# Fitting antibody loops to a winged helix-turn-helix protein

How does an antibody grip a surface that is both oily and polar? This site on a winged helix-turn-helix domain-containing protein from Pontibacter mixes hydrophobic and charged side chains on its helices, beside a loop with accessible backbone. Covering the oily parts is generally favorable, but any polar group buried along the way gives up water and needs a new partner.

Target sequence: MVENNVHKERYLGALKQNNGKLDEEELGQSIGFSKEYTDKIIDELLSDGRIKSQTAGTCRYKPTEEKSGI

Starting antibody Fv: VH: EVQLQQSGAELVRAGSSVKMSCKASGYTFTDYIMNWVKQRPGQGLEWIGYIDSKKGKTKYNEKFKGKTTLTVDKSSSTAYMQLRSLTSEDSAVYFCARSLSPDVNSYLLYWGQGTTLTVSS VL: DIQMTQTTSSLSASLGDRVTISCRASQDFVNNVNWYQQKPDGTVSLLIYYTDELQSGVPSRFSGSGSGTDYSLTISNLEQEDIATYFCQQFFLFFYTFGGGTKLEIK

Structure prediction before any mutation:
């Protein structure tokens, strides 16, 4: 849906600018998302392959590197 | 149709308190967050705070902590704002405004008509 | 604290003009700037959310743009009903910050 895609893009943008400041839930709250909605957006971005897990840092997720080819 | 109907204009004396209301209709009141915004005459908008209508949890702009108390009455679908220790700086139009949804509270989609407060010395 | 600055407090234009209203954020945030219209009767409504998304029911002559600290609202073909004051707003860490407003008048 168009609105959900807008929200996914805004969360991804926030994640790119976060630079280790906020965890993933705090990041969603900083742009007006509830905890539950943040989890939904994260799940969708993971499913889309646009973010991935990481073990270091404050936030459990980071943007996926752009793929070469195709 | 979402509507936010605010209480009428108030003329009150400095040093007193006032409580104004915002009656909601057209949606499930307890599922949304209600925001309050101040506008002094000829000036811009200033966010006061919000209240979660379900649990009554509040967040305040630091400037308004100690001045303002936000409450809700779930049974009447009404949000309230109380201002205390009134001064001329409190003379303004006050708006209630609702977010898009319980999940997204980053912009204010529905606005009440505003309540004008005049504080006299 | 985050500040939103609209350096132009008042702007005069003619019917049919292309009008641009500017807003500057004190910090670079995630393109999370919204725009509101306040009509002369005091009625406030949302025009643009998340910098460039047009709210349902808003005429397509309104558009938003920007990135980093610089944002703008454009009216591509000014009409009489566009006489209003326009406010930018940003949300960060549970805090709403509004610009000072730009009053648009018809010459």
């Amino acid at each position: 849906m168009v609105e959900n895609n807008v929200h996914k893009e805004r969360y991804l943008g926030a994640l790119k600018q976060n630079n280790g400041k906020l965890d993933e839930e705090e990041l969603g709250q900083s742009i007006g998302f509830s905890k539950e909605y943040t989890d939904k957006i994260i799940d969708e971005l993971l499913s889309d392959g646009r973010i991935k897990s990481q073990t270091a840092g404050t936030c459990r997720y980071k943007p996926t590197e752009e793929k070469s080819g195709i | 149709e979402v509507q936010l109907q605010q209480s009428g204009a108030e003329l009150v004396r400095a040093g007193s308190s006032v409580k104004m209301s915002c009656k909601a209709s057209g949606y499930t009141f307890t599922d949304y967050i209600m925001n309050w915004v101040k506008q002094r005459p000829g000036q811009g908008l200033e966010w006061i705070g919000y209240i979660d209508s379900k649990k009554g949890k509040t967040k305040y702009n630091e400037k308004f902590k100690g001045k303002t108390t936000l409450t809700v009455d779930k049974s009447s679908s009404t949000a309230y704002m109380q201002l205390r220790s009134l001064t001329s700086e409190d003379s303004a139009v006050y708006f209630c405004a609702r977010s898009l949804s319980p999940d997204v509270n980053s912009y204010l989609l529905y606005w009440g008509q505003g309540t004008t407060l005049t504080v006299s010395s | 604290d985050i500040q939103m600055t609209q350096t132009t407090s008042s702007l005069s234009a003619s019917l049919g003009d292309r009008v641009t209203i500017s807003c500057r954020a004190s910090q670079d945030f995630v393109n999370n700037v919204n725009w509101y219209q306040q009509k002369p009767d005091g009625t406030v409504s949302l025009l643009i959310y998340y910098t460039d998304e047009l709210q349902s029911g808003v005429p397509s002559r309104f558009s938003g743009s920007g990135s980093g600290t610089d944002y703008s609202l454009t009216i591509s073909n000014l009409e009489q009903e566009d006489i209003a004051t326009y406010f930018c707003q940003q949300f960060f860490l549970f805090f709403y910050t509004f610009g000072g407003g730009t009053k648009l008048e018809i010459k």

All structures and outcomes here come from computation, so every verdict on binding is a prediction, not a measurement. The prefixes H: and L: mark the antibody's heavy and light chains, and target residues have no prefix. Numbering is sequential along each chain.

In the starting model, the third heavy-chain loop, CDR-H3, lies along the target from G32 to Y37. On the light chain, CDR-L3 meets Q29 through G32, while CDR-L1 and CDR-L2 face the helical stretch from V6 to Q17. Each mutant is built on the running best, initially this design, and compared with it.

## 1. What do H:D103F and H:V104F do in CDR-H3?

Result: The pair is expected to hurt binding greatly. H:D103 hydrogen-bonds to target S34 through both backbone and side chain, while H:V104 rests against F33 and Y37. With two phenylalanines, the antibody can no longer be placed reliably. The rings may be too bulky, or the lost aspartate may be enough to explain it.

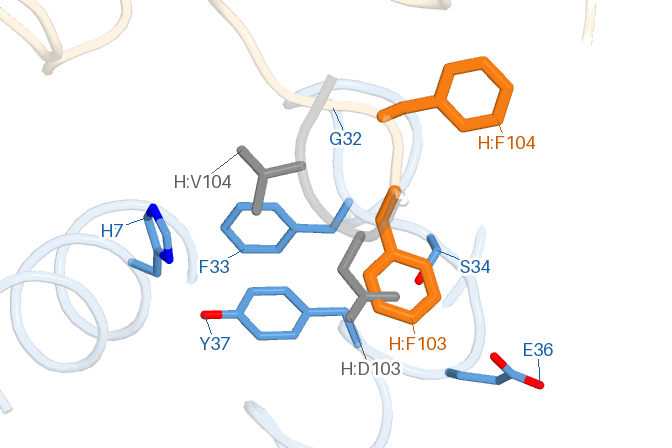
H:D103F and H:V104F overlaid on the earlier pose near target F33, S34 and Y37, with old side chains gray, new ones orange and target residues blue. Here and below, any dashes link polar atoms that lie close in one sampled model; some don't hold up in repeat predictions, and the text doesn't count them.

## 2. How does H:S101Y affect the interface?

Result: This substitution is expected to hurt. The CDR-H3 serine has no lasting target contact, whereas tyrosine lies against E3 and H7 and hydrogen-bonds to E3. Those additions do not explain the decline, though stripping water from a glutamate may cost more than the new bond repays.

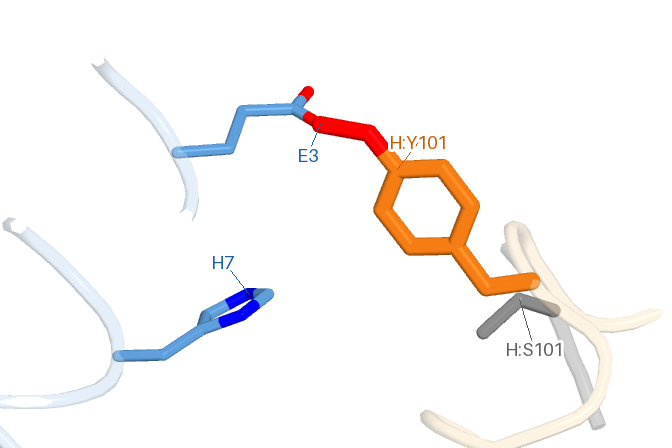
H:S101Y beside target E3 and H7.

## 3. What follows from L:D28H in CDR-L1?

Result: Predicted binding stays about the same. The aspartate hydrogen-bonds to target Q17, and histidine finds no steady partner. That bond appears to contribute little, and the starting design remains the running best.

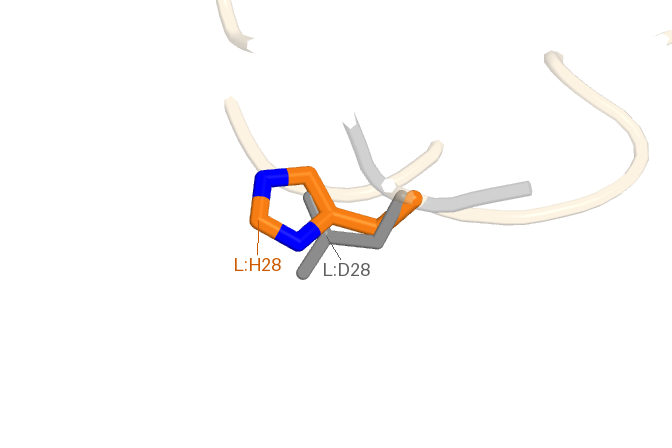
L:D28H with the old binder overlaid on the new pose and no target residue near enough to draw.

## 4. What does the extra carbon of H:V104L do?

Result: It is expected to make little difference. Leucine keeps the valine's contacts with target F33 and Y37 and also reaches H7. This aromatic patch seems to accept either aliphatic side chain, and valine stays.

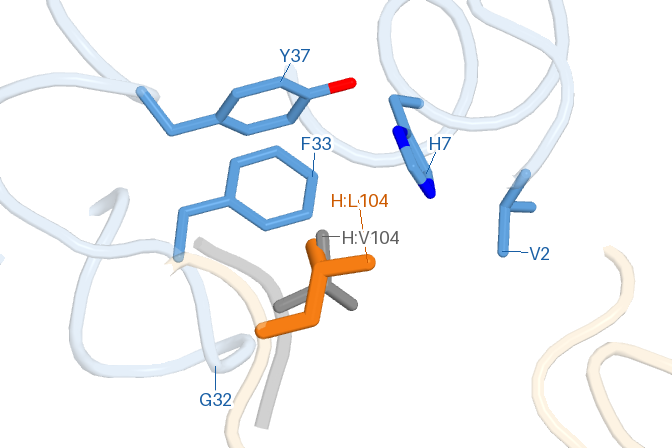
H:V104L with target H7, F33 and Y37.

## 5. What happens when H:N105L joins L:L93Q?

Result: The combination is expected to be neutral and is not kept. Leucine at H:105 preserves the backbone hydrogen bond to target G32, an interaction that needs no particular side chain. In CDR-L3, L:Q93 loses the backbone bond to S30 and only grazes Q29.

Nearby shifts may compensate. L:F91 leaves I31, but L:V30 reaches it, and H:S106 and L:N32 form hydrogen bonds to the backbones of I31 and S30, respectively.

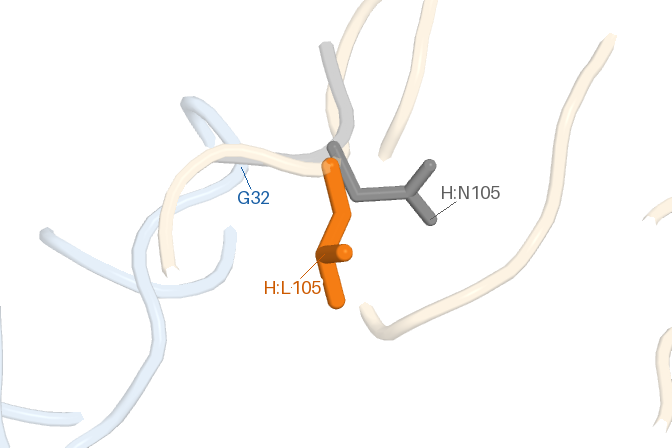
H:N105L next to target G32.

## 6. How does L:L93N fare on its own?

Result: Little change in binding is expected, so leucine remains. Like glutamine, asparagine gives up the backbone bond to target S30 and just brushes Q29. Neither that bond nor a hydrophobic side chain at L:93 looks essential in this setting.

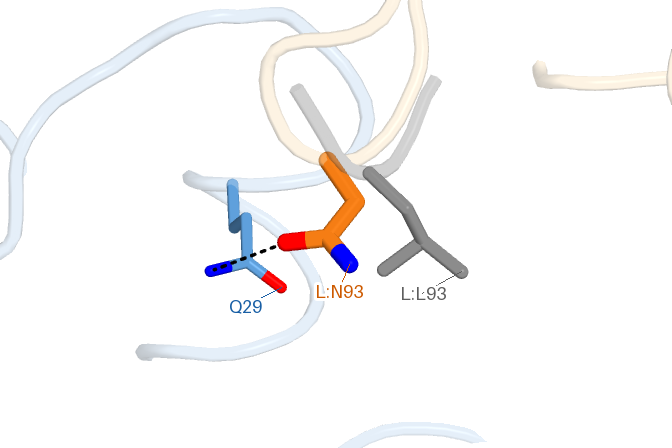
L:L93N near target Q29, with the old binder overlaid on the new pose.

## 7. What comes of pairing H:S106T with L:F92Y?

Result: Together they are expected to help, and this mutant becomes the running best. In CDR-H3, H:S106 only skims target I31 and G32, while threonine, with its extra methyl group, settles against G32. In CDR-L3, L:F92 has a glancing contact with S30, while tyrosine lies against I31 and hydrogen-bonds to Q17.

Elsewhere, H:Y107 gains a hydrogen bond to E3, L:D28 gains a backbone hydrogen bond with Q17, and L:V30 meets E9. A closer overall fit is a plausible explanation, but neither substitution can claim the credit alone.

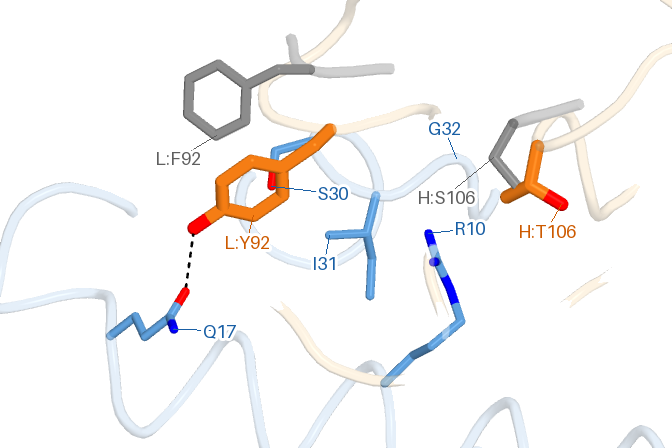
L:F92Y and H:S106T among target Q17, S30, I31 and G32.

## 8. What is the effect of H:Y107L in CDR-H3?

Result: Leucine is expected to help, and it joins H:T106 and L:Y92 in the running best. The tyrosine's hydrogen bond to target E3 disappears, and leucine makes no persistent contact, so the contacts do not account for the gain. Perhaps E3 is better left to water, or the loop sits more comfortably without the ring.

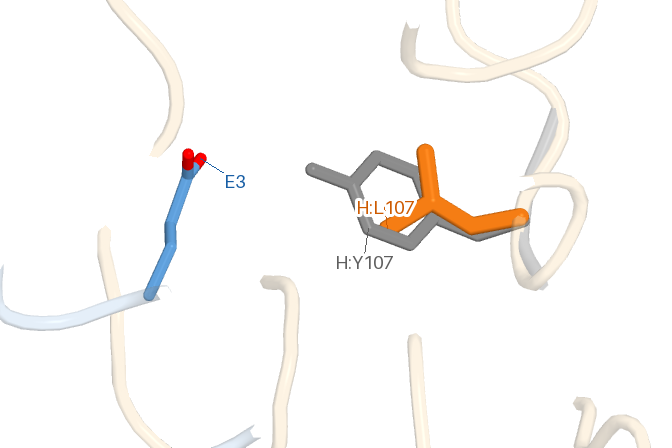
H:Y107L and target E3.

## 9. How do L:E53T and L:F91N play out?

Result: They are expected to hurt severely. In the running best, L:E53 of CDR-L2 touches target V2, while L:F91 of CDR-L3 covers I31 and G32 and makes a backbone hydrogen bond with R10. The mutant has no dependable bound arrangement. Replacing a ring with a small amide over a hydrophobic patch is a likely cause, although L:E53T may contribute.

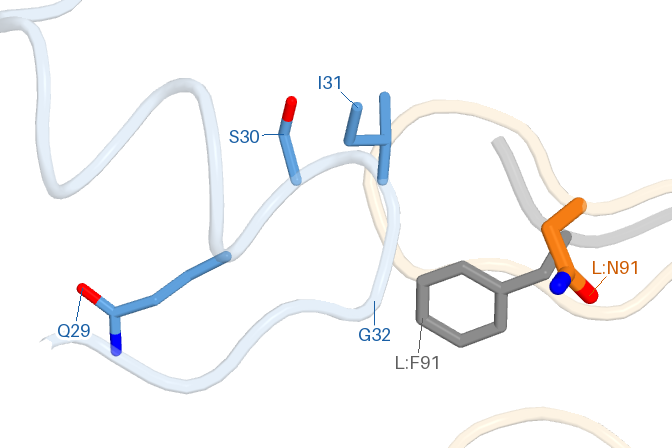
L:F91N overlaid on the earlier pose beside target Q29 through G32.

## 10. What changes with L:N31D and L:Y50A?

Result: This pair is expected to hurt. L:Y50 in CDR-L2 sits against target V6 and H7 and hydrogen-bonds to H7, whereas L:N31 in CDR-L1 only brushes V6 and R10. Neither replacement holds a steady contact. Losing the tyrosine's broad surface probably matters more, but the effects are not separated.

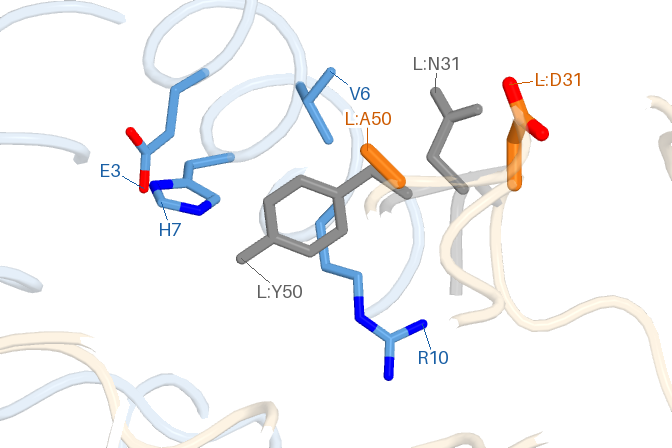
L:Y50A and L:N31D with target V6, H7 and R10.

## 11. Where do L:N32V and L:Y92F leave the design?

Result: Predicted binding is essentially unchanged, and neither is adopted. At L:32 in CDR-L1, a hydrogen bond to target R10 gives way to packing against V6 and R10. Phenylalanine at L:92 still contacts I31 but lacks the hydroxyl to bond with Q17. Either that bond is worth little or the valine offsets its loss.

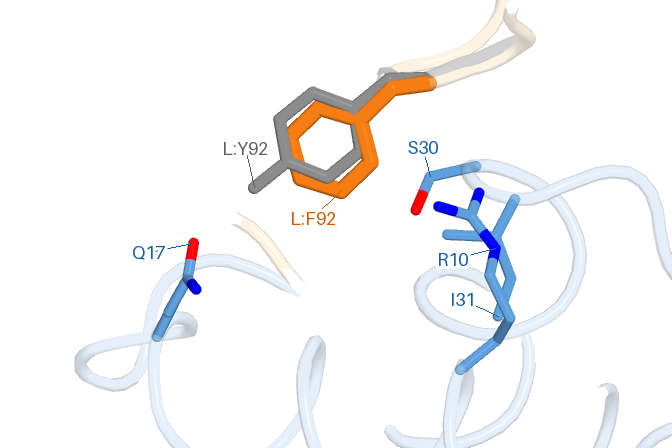
L:Y92F near target Q17, S30 and I31.

## 12. What does L:F91Y do by adding a hydroxyl?

Result: It is expected neither to help nor to hurt. Tyrosine covers target I31 and G32 as phenylalanine does, and the backbone bond with R10 survives. The shared ring appears to be the useful part, and phenylalanine stays.

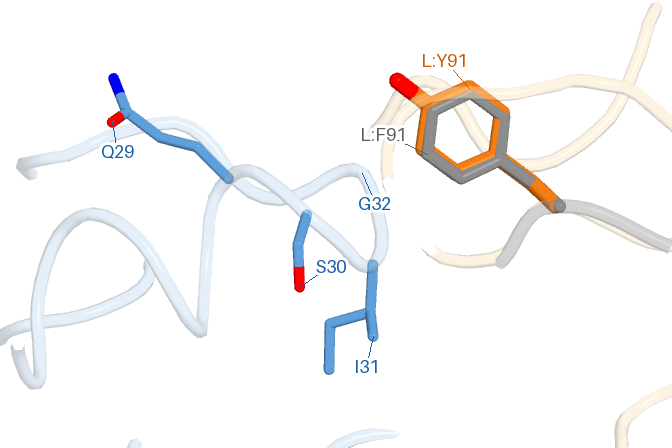
L:F91Y alongside target Q29 through G32.

## 13. How does the design respond to H:D103V?

Result: This single substitution is expected to hurt greatly. The aspartate hydrogen-bonds to target S34 and nestles against S34 and Y37; with valine, the model finds no convincing placement.

Removing a negative charge near target E36 might look attractive. Valine, however, cannot accept a side-chain hydrogen bond, and its branching may disturb the backbone pairing with S34. Such costs appear to outweigh any relief from repulsion.

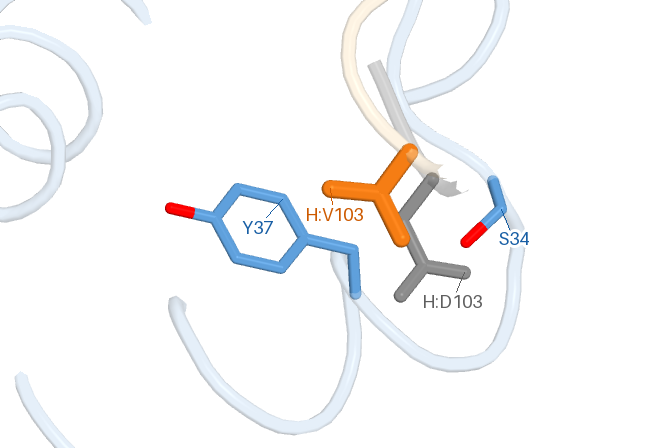
H:D103V with target S34 and Y37.

## 14. What about H:D103I together with L:Y92Q?

Result: These substitutions are expected to hurt badly. They remove the aspartate that bonds to target S34 and the tyrosine that spans Q17 and I31, leaving the complex too uncertain to assign new contacts. Given the valine result, isoleucine at H:103 could explain the drop by itself. The effect of L:Y92Q remains unknown.

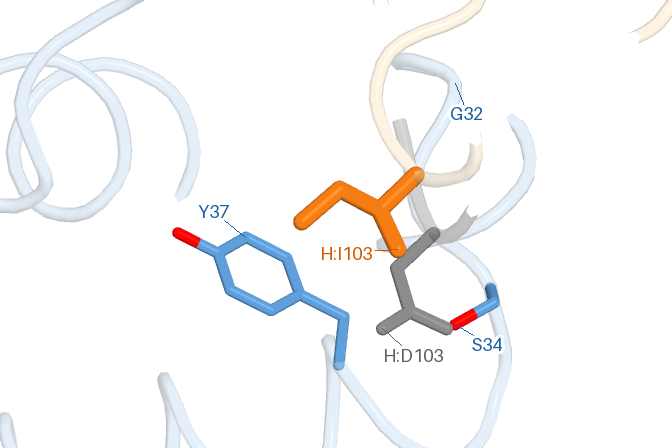
H:D103I beside target G32, S34 and Y37.

## 15. How does L:N32T compare with the running best?

Result: It is expected to bind about equally well and is not carried forward. Threonine leans against target R10 where asparagine hydrogen-bonds to it. L:Y92 also reaches R10, and L:Q27 gains a hydrogen bond to Q17 as L:D28 loses its backbone bond there. Arginine offers a hydrocarbon stem as well as a charged tip, which may explain why either kind of contact serves.

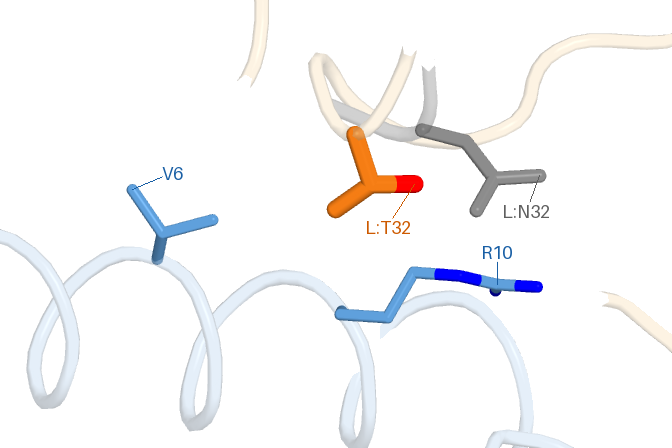
L:N32T near target V6 and R10.

## 16. What happens when L:V30I accompanies L:F91Y?

Result: The combination is expected to hurt. L:V30 in CDR-L1 touches target E9, while the larger isoleucine instead meets R10, G13, A14 and Q17. L:Y91 still covers I31 and G32, but the backbone bond with R10 is gone. Because L:F91Y alone is neutral, suspicion falls on L:V30I or on the pairing, which may nudge the light chain out of position.

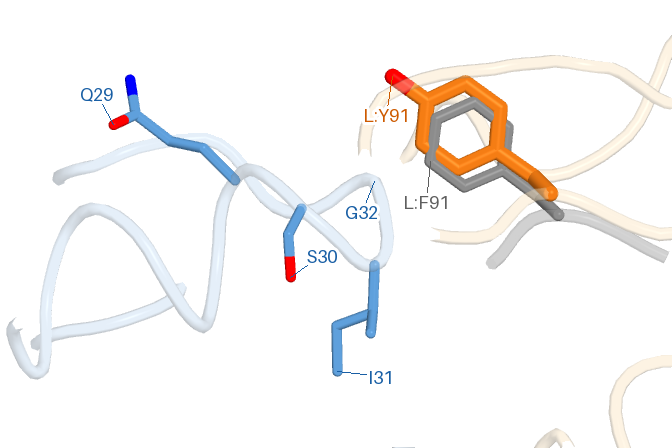
L:F91Y with target S30, I31 and G32.

## 17. What do L:L93M and L:F94L do in CDR-L3?

Result: They are expected to hurt by a wide margin. Methionine preserves the backbone bond from L:93 to target S30. L:F94 rests against L22, Q29 and S30 and has its own backbone bond to S30, whereas leucine merely grazes Q29.

Other contacts vanish too: the packing of H:D103 against S34 and of framework residue L:Y49 against E3, and the backbone bond between L:D28 and Q17. Since L:93 tolerates other substitutions in the starting design, the missing ring is the likelier cause, though it is not tested alone.

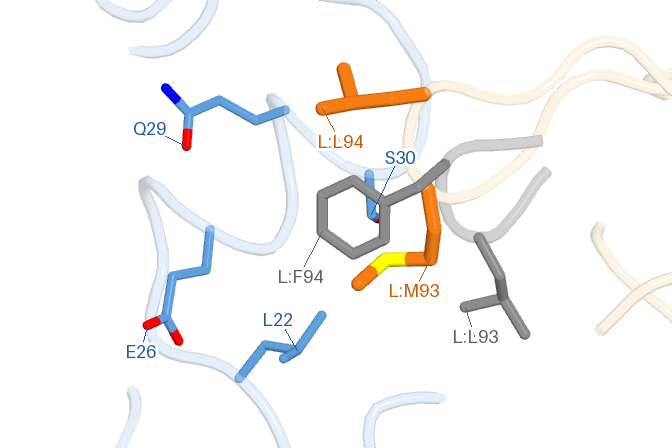
L:F94L and L:L93M among target L22, E26, Q29 and S30.

## 18. How do L:F91A and L:F94Y behave together?

Result: This mutant is expected to hurt binding greatly, and no trustworthy placement emerges. Alanine removes the ring that covers target I31 and G32, while tyrosine adds a hydroxyl to the ring beside L22, Q29 and S30. The resemblance to the mutant containing L:F91N points toward L:91, but does not clear L:F94Y.

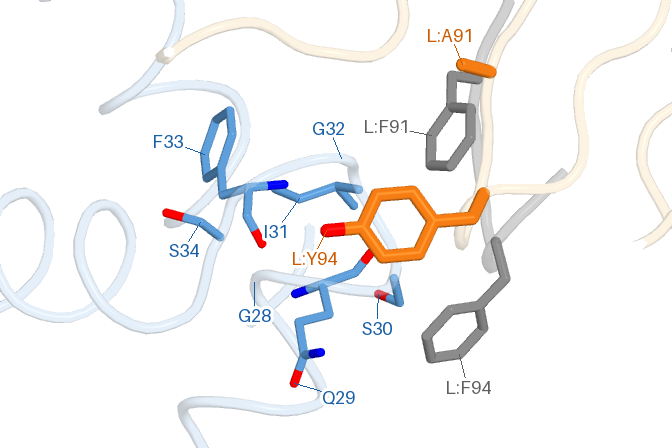
L:F94Y and L:F91A overlaid on the earlier pose along target G28 through S34.

## The resulting design

The overall best is mutant 8, carrying H:S106T, H:Y107L and L:F92Y. It is predicted to bind far better than the starting design, with moderate confidence in the modelled interface.

Final sequence: VH: EVQLQQSGAELVRAGSSVKMSCKASGYTFTDYIMNWVKQRPGQGLEWIGYIDSKKGKTKYNEKFKGKTTLTVDKSSSTAYMQLRSLTSEDSAVYFCARSLSPDVNTLLLYWGQGTTLTVSS VL: DIQMTQTTSSLSASLGDRVTISCRASQDFVNNVNWYQQKPDGTVSLLIYYTDELQSGVPSRFSGSGSGTDYSLTISNLEQEDIATYFCQQFYLFFYTFGGGTKLEIK

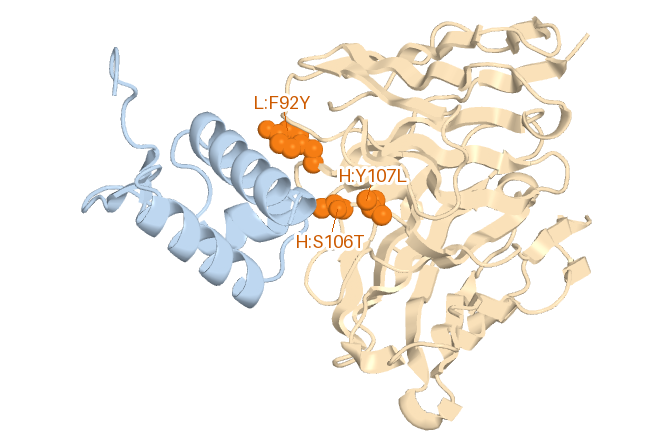
The whole final complex, with the target pale blue, the binder pale orange and the side chains that differ from the start as orange spheres.

## What this target wants from a binder

The predictions favor a binder that follows the target's backbone from S30 to S34 with hydrogen bonds and covers the hydrophobic groups on either side. In CDR-H3, the clearest preference is for aspartate at H:103, facing S34, despite nearby E36. Valine or leucine suits H:104 against F33 and Y37, while H:105 engages G32 through its backbone. Leucine is favored over tyrosine at H:107, and H:T106 with L:Y92 is favored as a pair.

On the light chain, the models favor aromatic rings: phenylalanine or tyrosine at L:91 over I31 and G32, phenylalanine at L:94 by L22 and Q29, and tyrosine at L:50 against V6 and H7. The case for keeping these rings rests on paired substitutions, so it is less direct. L:28, L:32 and L:93 appear more forgiving.

The predictions argue against hydrophobic replacements at H:103, stripping those light-chain rings, tyrosine at H:101, and combining L:V30I with L:F91Y. Added contacts alone are a poor guide here: the favored design keeps its polar and aromatic anchors and makes modest changes beside them.